# A minibinder for the PH domain of mouse FARP1

The target was the PH domain of mouse FERM, ARHGEF and pleckstrin domain-containing protein 1 (FARP1).

Target sequence: EFIRLGSLSKLSGKGLQQRMFFLFNDVLLYTSRGLTASNQFKVHGQLPLYGMTIEESEEEWGVPHCLTLRGQRQSIIVAASSRSEMEKWMEDIQMAID

Starting binder: GIYRFRARDSRGNVWIVYFQKSPEEARRFARIALDVLPSLRLNEPRKVDASKYGYREIYILKKRDSRGNLVIFVDLTDRDGNEYEALLILERQ

A model of the two together, with the target as the first chain:
Amino acid sequence: EFIRLGSLSKLSGKGLQQRMFFLFNDVLLYTSRGLTASNQFKVHGQLPLYGMTIEESEEEWGVPHCLTLRGQRQSIIVAASSRSEMEKWMEDIQMAID
Amino acid sequence: GIYRFRARDSRGNVWIVYFQKSPEEARRFARIALDVLPSLRLNEPRKVDASKYGYREIYILKKRDSRGNLVIFVDLTDRDGNEYEALLILERQ
Repeated sequence: EFIRLGSLSKLSGKGLQQRMFFLFNDVLLYTSRGLTASNQFKVHGQLPLYGMTIEESEEEWGVPHCLTLRGQRQSIIVAASSRSEMEKWMEDIQMAID
Repeated sequence: GIYRFRARDSRGNVWIVYFQKSPEEARRFARIALDVLPSLRLNEPRKVDASKYGYREIYILKKRDSRGNLVIFVDLTDRDGNEYEALLILERQ
């Protein structure tokens, strides 16, 4: 059920904010930040995979290595540290959707 | 859950609002975001004085997508330290 754990930056009201993302076979969860000083993290949100689409969106948002994850009720915009990491995330998420 | 609804700004423009909290709080929050919208600069996160709205912190980022549509990203922290987000999208006429 668990597929992947990693860090991505998420576009928010504060600009890009680094978040820890947890990919499961049916949902993508993310925390309010990476591991805290107390080794705790708080789930900030989740995006069900059902009906989700993934698009490269660097041109749309002007953010390098950027993906728009469009879900049924909400969309989030994330960026990887490199194109290689972006492509790995796209592949893993697409496989989980399929 | 995420709540989706429409709100009007002072000029009559309709915005689609996505919010992570109750509909009552979402409506109040949308009003706040739309009130400060005219003073926001593109691509520059702005901290809004949150104390007069009953929140600990509010940050708003105004951007345009590649088609020129205005999109507003919002982070806010309530007085208990809970964080949640909102997204406002100008509905195209």

Every structure and change in binding described here was predicted, and none was measured.

## Strand 5 and the N-terminal loop

The mutant bearing R64→T/E85→S was predicted to fall far short of the starting binder, which remained the working design. On binder strand 5, E85 had formed salt bridges with target K10 and R19 and a hydrogen bond with target H44, while binder R64 had only grazed target E60 and W61. The mutant could not be placed reliably. Removing a carboxylate from a basic patch was the likelier cause, although neither replacement was tested alone.

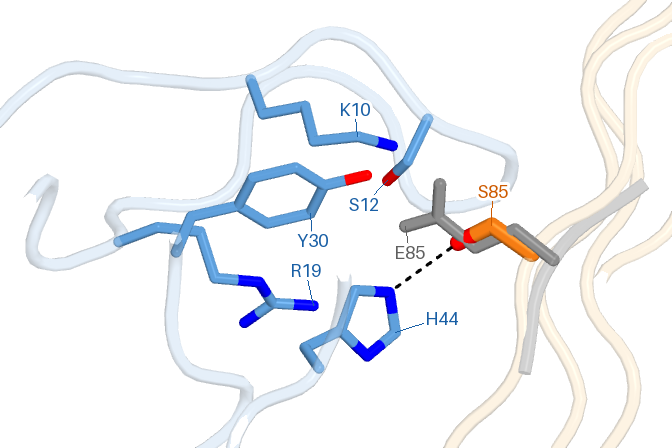
E85→S near target K10, R19 and H44, with the old side chain gray, the new one orange and target residues blue. Throughout, dashed lines are the polar contacts of just the one model drawn; the text counts only contacts that most of the models share.

Under I2→V, predicted affinity held steady. Binder I2, in the N-terminal loop, had rested against target Q74, which the shorter valine scarcely reached. That contact seemed to contribute little, and I2 was retained.

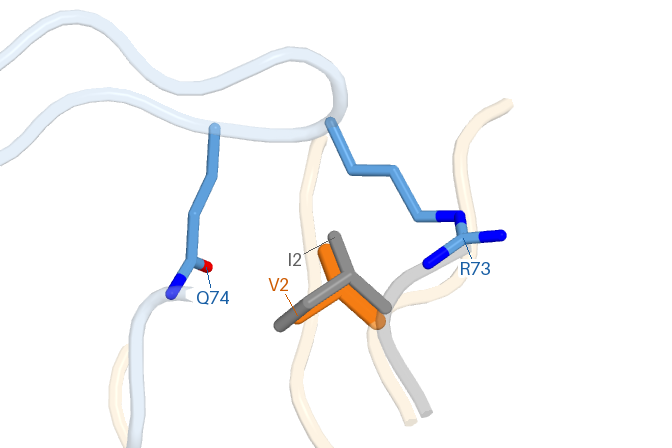
I2→V beside target R73 and Q74.

## The face of the sheet

Taken on its own, F73→Y appeared to disfavor binding in the predictions and was discarded. On binder strand 4, F73 had nestled against target L11, S12, W61 and I77. The mutant gave no dependable complex, but a hydroxyl would plausibly be costly to bury in these largely nonpolar surroundings.

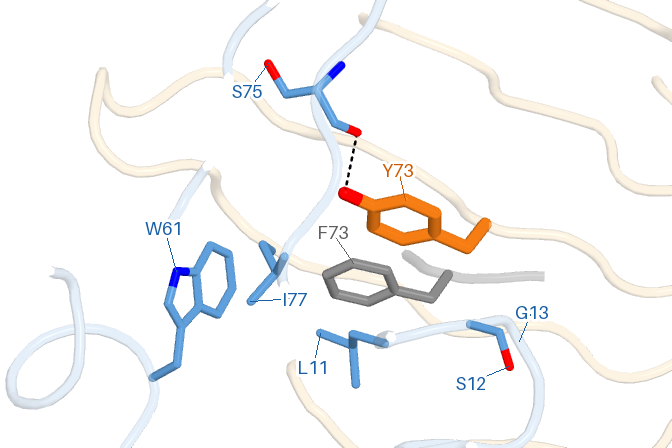
F73→Y among target L11, S12, W61 and I77.

For E83→D, computed binding was essentially unchanged, and the working design kept its glutamate. On binder strand 5, E83 had brushed target R19, S32, K42 and H44, whereas aspartate brushed only S32 and H44. Shortening so loosely engaged a side chain apparently cost little.

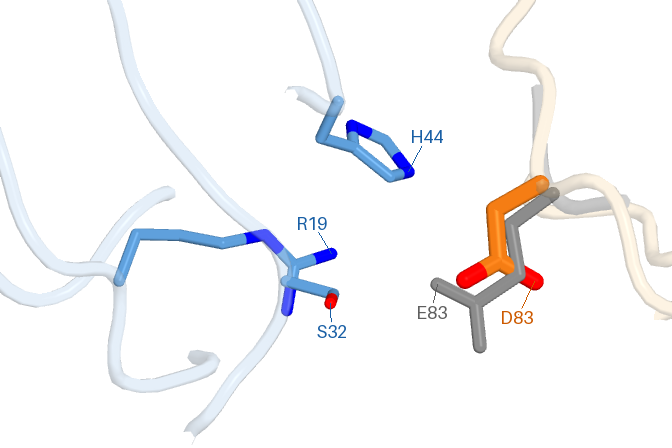
E83→D near target R19, S32 and H44.

Relative to the working design, Y59→Q/L61→H/E85→H weakened the predicted association and was set aside. On binder strand 3, Y59 had covered target G13 and K14, and L61 had lain against target L11 and G13. The mutant's position was uncertain. More polar packing residues, or the missing negative charge opposite target K10 and R19, could each have been responsible.

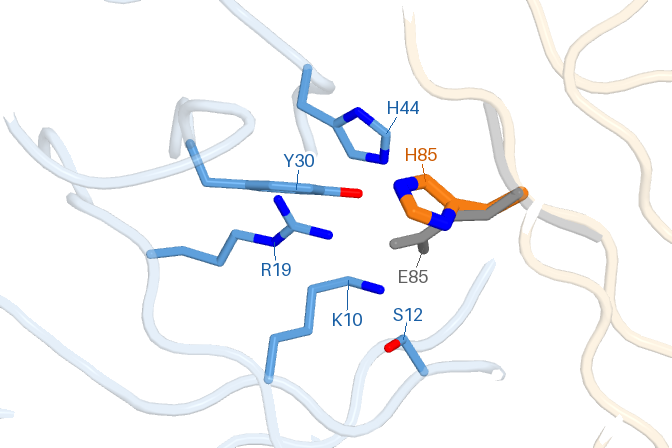
E85→H near target K10, R19 and H44, with the mutant superimposed on the earlier pose.

The mutant bearing E85→D/L87→R was predicted to outperform the working design and took its place. Binder D85 kept the salt bridge to target K10 and the hydrogen bond to H44, but lost the bridge to R19. Further along binder strand 5, L87 had made no lasting contact, whereas the long, polar arginine hydrogen-bonded to target S75. Elsewhere, binder D75 gained a bond to the backbone of target G13, and binder Q20 lost its bond to the backbone of target H44. The arginine's reach was a plausible source of the gain, though the replacements were not separated.

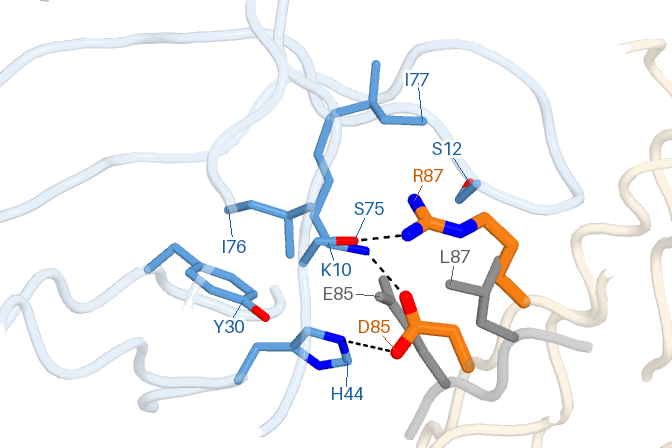
E85→D/L87→R with target K10, H44 and S75.

## Opposite the target's glycine loop and basic patch

Under D75→I, predicted affinity dropped sharply, and the aspartate stayed. On binder strand 4, D75 had hydrogen-bonded to target S12 and the backbone of G13. No reliable arrangement emerged for the mutant. A branched hydrocarbon unable to form such bonds was presumably ill suited to this polar loop.

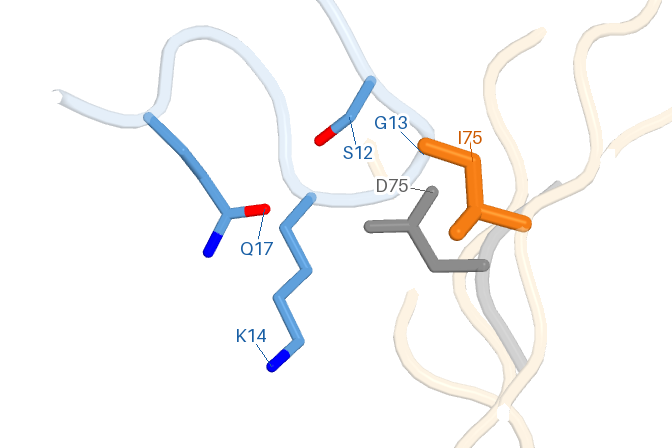
D75→I beside target S12, G13 and K14, with the mutant superimposed on the earlier pose.

Taken together, I60→T/E83→S/D85→S appeared to disfavor modelled binding and were not kept. Binder positions 60 and 83 made only glancing contact before and after. Serine at binder position 85, however, gave up the links to target K10 and H44, and binder D75 lost its bond to target S12. A new backbone hydrogen bond between binder S66 and target E60 apparently did not compensate.

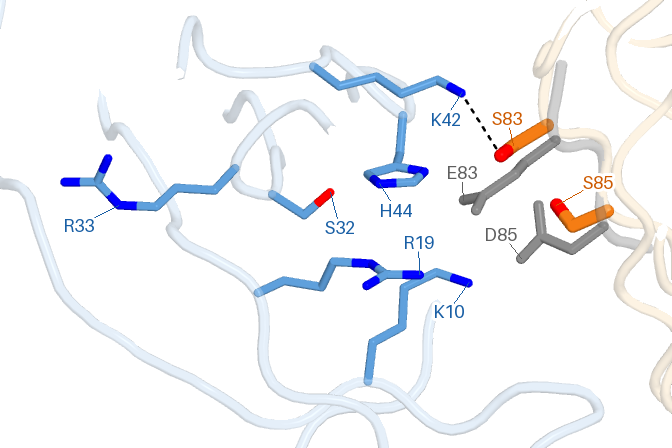
E83→S/D85→S near target K10, R19, K42 and H44.

For Y59→R/E83→L/D85→G, computed binding deteriorated greatly, and the working design stood. Binder Y59 had leaned on target K14, D85 had paired with target K10, and E83 had been peripheral. The complex could not be modelled with confidence, but removing acids and adding an arginine probably made a poor match for this basic surface. Glycine might also have loosened the strand.

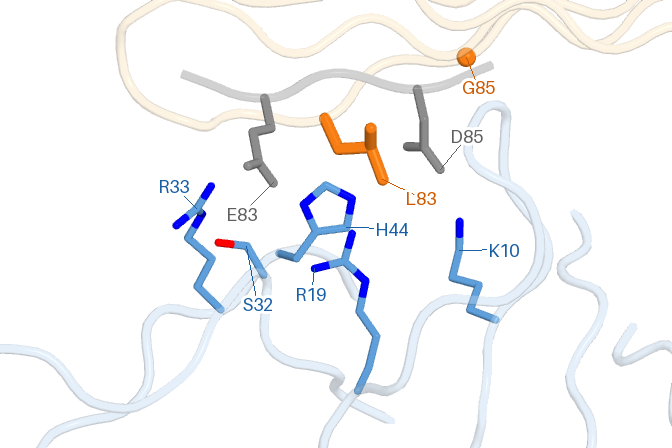
E83→L/D85→G near target K10, R19 and H44, with the mutant superimposed on the earlier pose.

## The rim and the binder's helix

Relative to the working design, Q20→P/K63→R/R87→L weakened the modelled association and was dropped. Proline in the binder's loop lost the contact that Q20 had made with target Q74. On binder strand 3, R63 preserved the lysine's packing and backbone bond with target W61, but not its contact with target L11. Leucine could not maintain the hydrogen bond to target S75, and binder D75 lost its bonds to target S12 and G13. No single loss could be blamed.

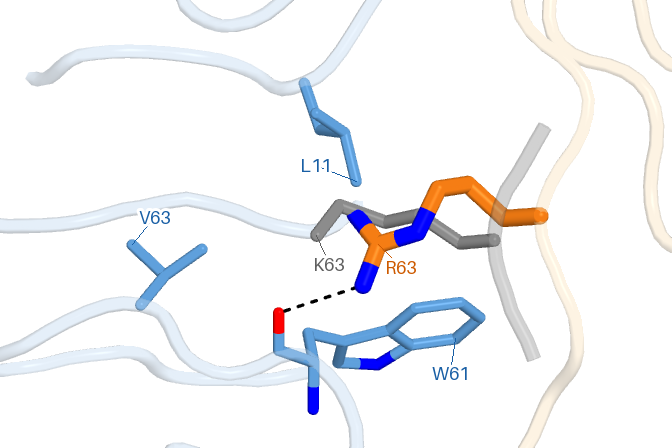
K63→R beside target L11, W61 and V63.

The mutant bearing P38→A outperformed the working design in the predictions and was carried forward. Neither residue, in the binder's first helix, made sustained contact with the target. Elsewhere, binder I2, Q20 and D65 recovered contacts with target Q74, H44 and W61, respectively, while binder D75 lost its bonds to target S12 and G13. These shifts did not clearly explain the gain. Alanine generally suits a helix better than proline, so the effect may have been indirect.

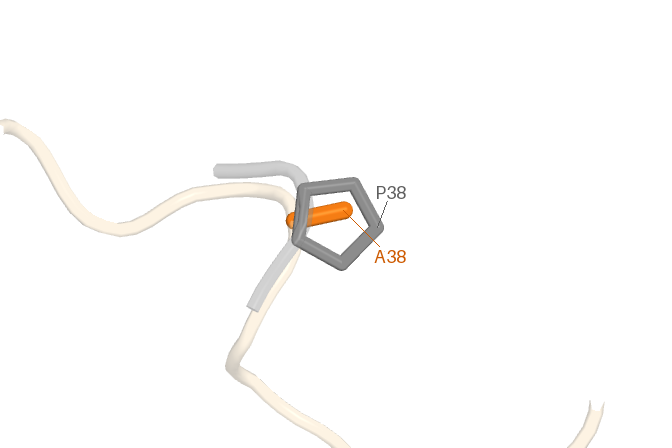
P38→A, with no target residue near enough to be drawn.

Under Q20→V/R87→L, predicted affinity fell steeply, and neither replacement was adopted. Binder Q20 had hydrogen-bonded to the backbone of target H44, whereas valine settled against target R73 and Q74. Binder R87 had bonded to both the side chain and backbone of target S75, whereas leucine merely skimmed S75 and I77. The new packing seemed a poor substitute for these polar links, although each position's share remained unknown.

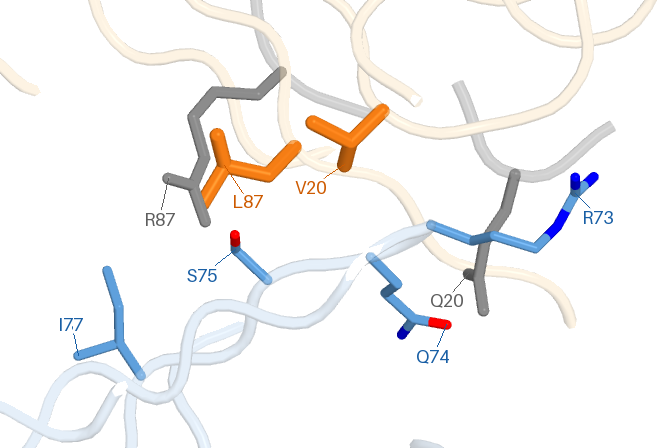
Q20→V/R87→L near target R73, Q74, S75 and I77, with the earlier binder superimposed on the new pose.

## Around target K14 and W61

Taken together, F19→S/V71→H/D75→N appeared to favor predicted binding strongly, and this mutant became the working design. Binder position 19, on strand 2, had no persistent target contact in either form. On binder strand 4, the larger H71 lay against target W61, which valine had hardly reached. Binder N75 stayed against target G13 and K14, exchanging the aspartate's salt bridges with target K14 and R19 for a hydrogen bond to target Q17. Unlike isoleucine, asparagine preserved both the aspartate's shape and an ability to hydrogen-bond. The amide or the histidine ring might have helped, but no replacement could be credited individually.

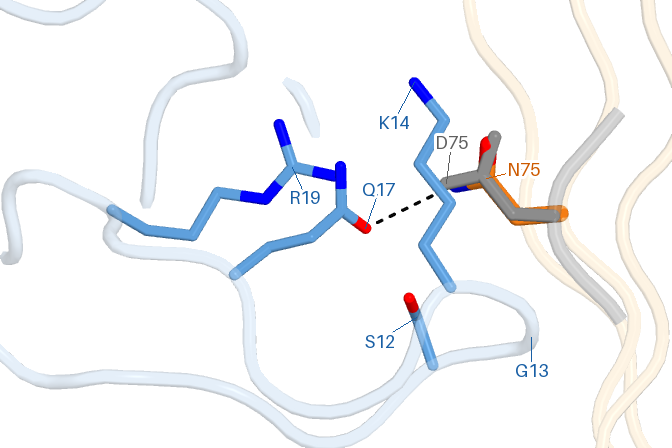
D75→N among target G13, K14, Q17 and R19.

For P45→I, modelled binding stayed about the same, and proline was retained. Both residues in this binder loop rested against target K14, suggesting that either nonpolar side chain could serve there.

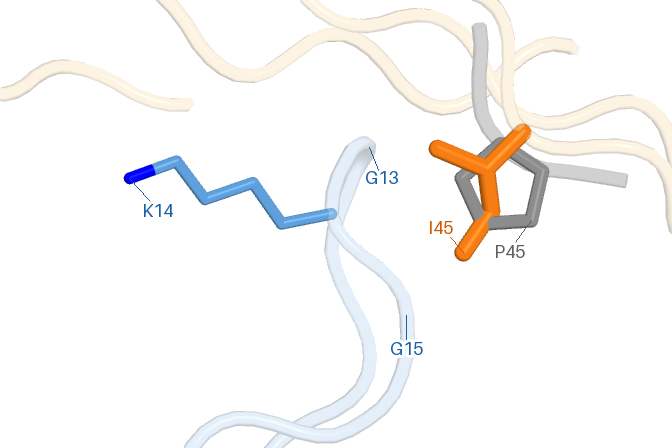
P45→I beside target G13, K14 and G15.

Relative to the working design, P45→D/Y59→W/N75→R greatly weakened the predicted association and was rejected. The original binder residues had all touched target K14, and N75 had also bonded to target Q17. The mutant had no trustworthy placement. Bulkier side chains may have crowded the target loop, and the arginine may have been repelled by target K14 and R19.

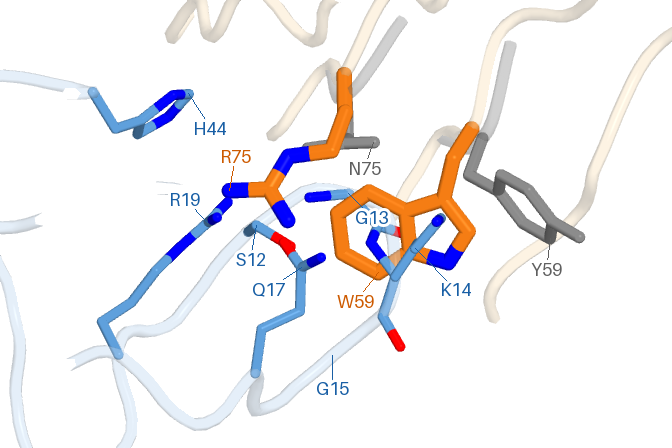
Y59→W/N75→R near target G13, K14, Q17 and R19, with the mutant superimposed on the earlier pose.

The mutant bearing F73→Q was predicted to underperform the working design, so phenylalanine stayed. Glutamine still met target L11 and S12 but lost W61 and I77, and binder S66 lost its hydrogen bonds to target E60. Together with the tyrosine result, this suggested a preference for a wholly nonpolar ring at this position.

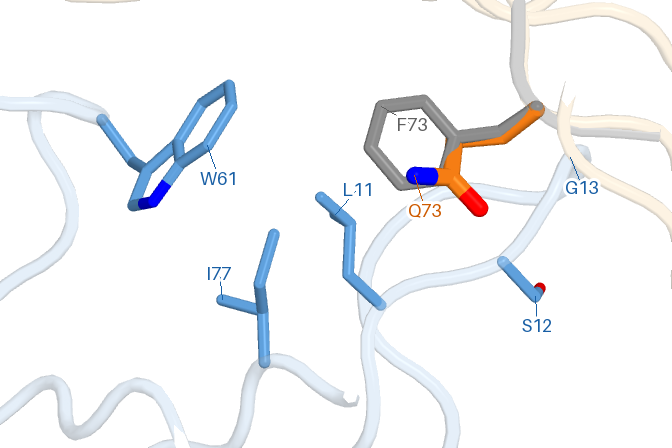
F73→Q among target L11, S12, W61 and I77.

## The interface as a whole

The best design carried F19→S/P38→A/V71→H/D75→N/E85→D/L87→R. It was predicted to bind far better than the starting binder, and its interface was modelled with confidence.

Final binder: GIYRFRARDSRGNVWIVYSQKSPEEARRFARIALDVLASLRLNEPRKVDASKYGYREIYILKKRDSRGNLHIFVNLTDRDGNEYDARLILERQ

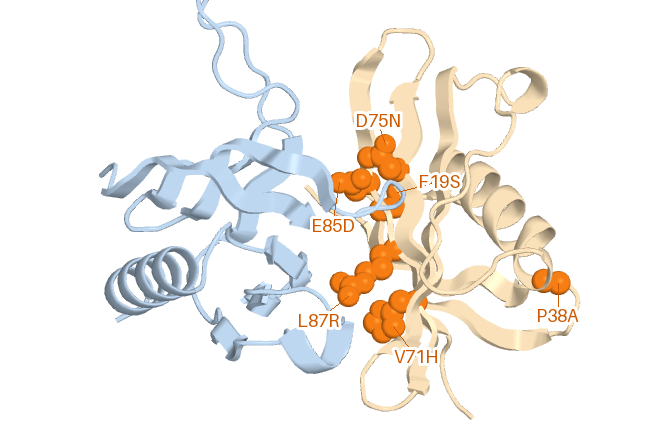
The final complex, with the target pale blue, the binder pale orange and side chains that differ from the start shown as orange spheres.

The predictions favored a binder sheet with a nonpolar center and polar surroundings. At the center, binder F73 met target L11, W61 and I77, and both tyrosine and glutamine fared worse there. Binder Y59 and L61 covered the stretch from target L11 to K14, while binder K63 and H71 lay against target W61, although these positions were changed only in combinations.

Around that center, the predictions favored a small hydrogen-bonding residue at binder position 75, with asparagine in the best design. Combined replacements also pointed to an acid at binder position 85 facing target K10 and H44, arginine at 87 reaching target S75, and glutamine at 20 near the backbone of target H44. Away from the interface, alanine was preferred to proline at binder position 38, while the modest changes tried alone at 2, 45 and 83 mattered little.

The predictions disfavored isoleucine at binder position 75, along with combinations that removed the acid at 85, stripped hydrogen bonding from 20 and 87, or brought bulk and positive charge toward target K14.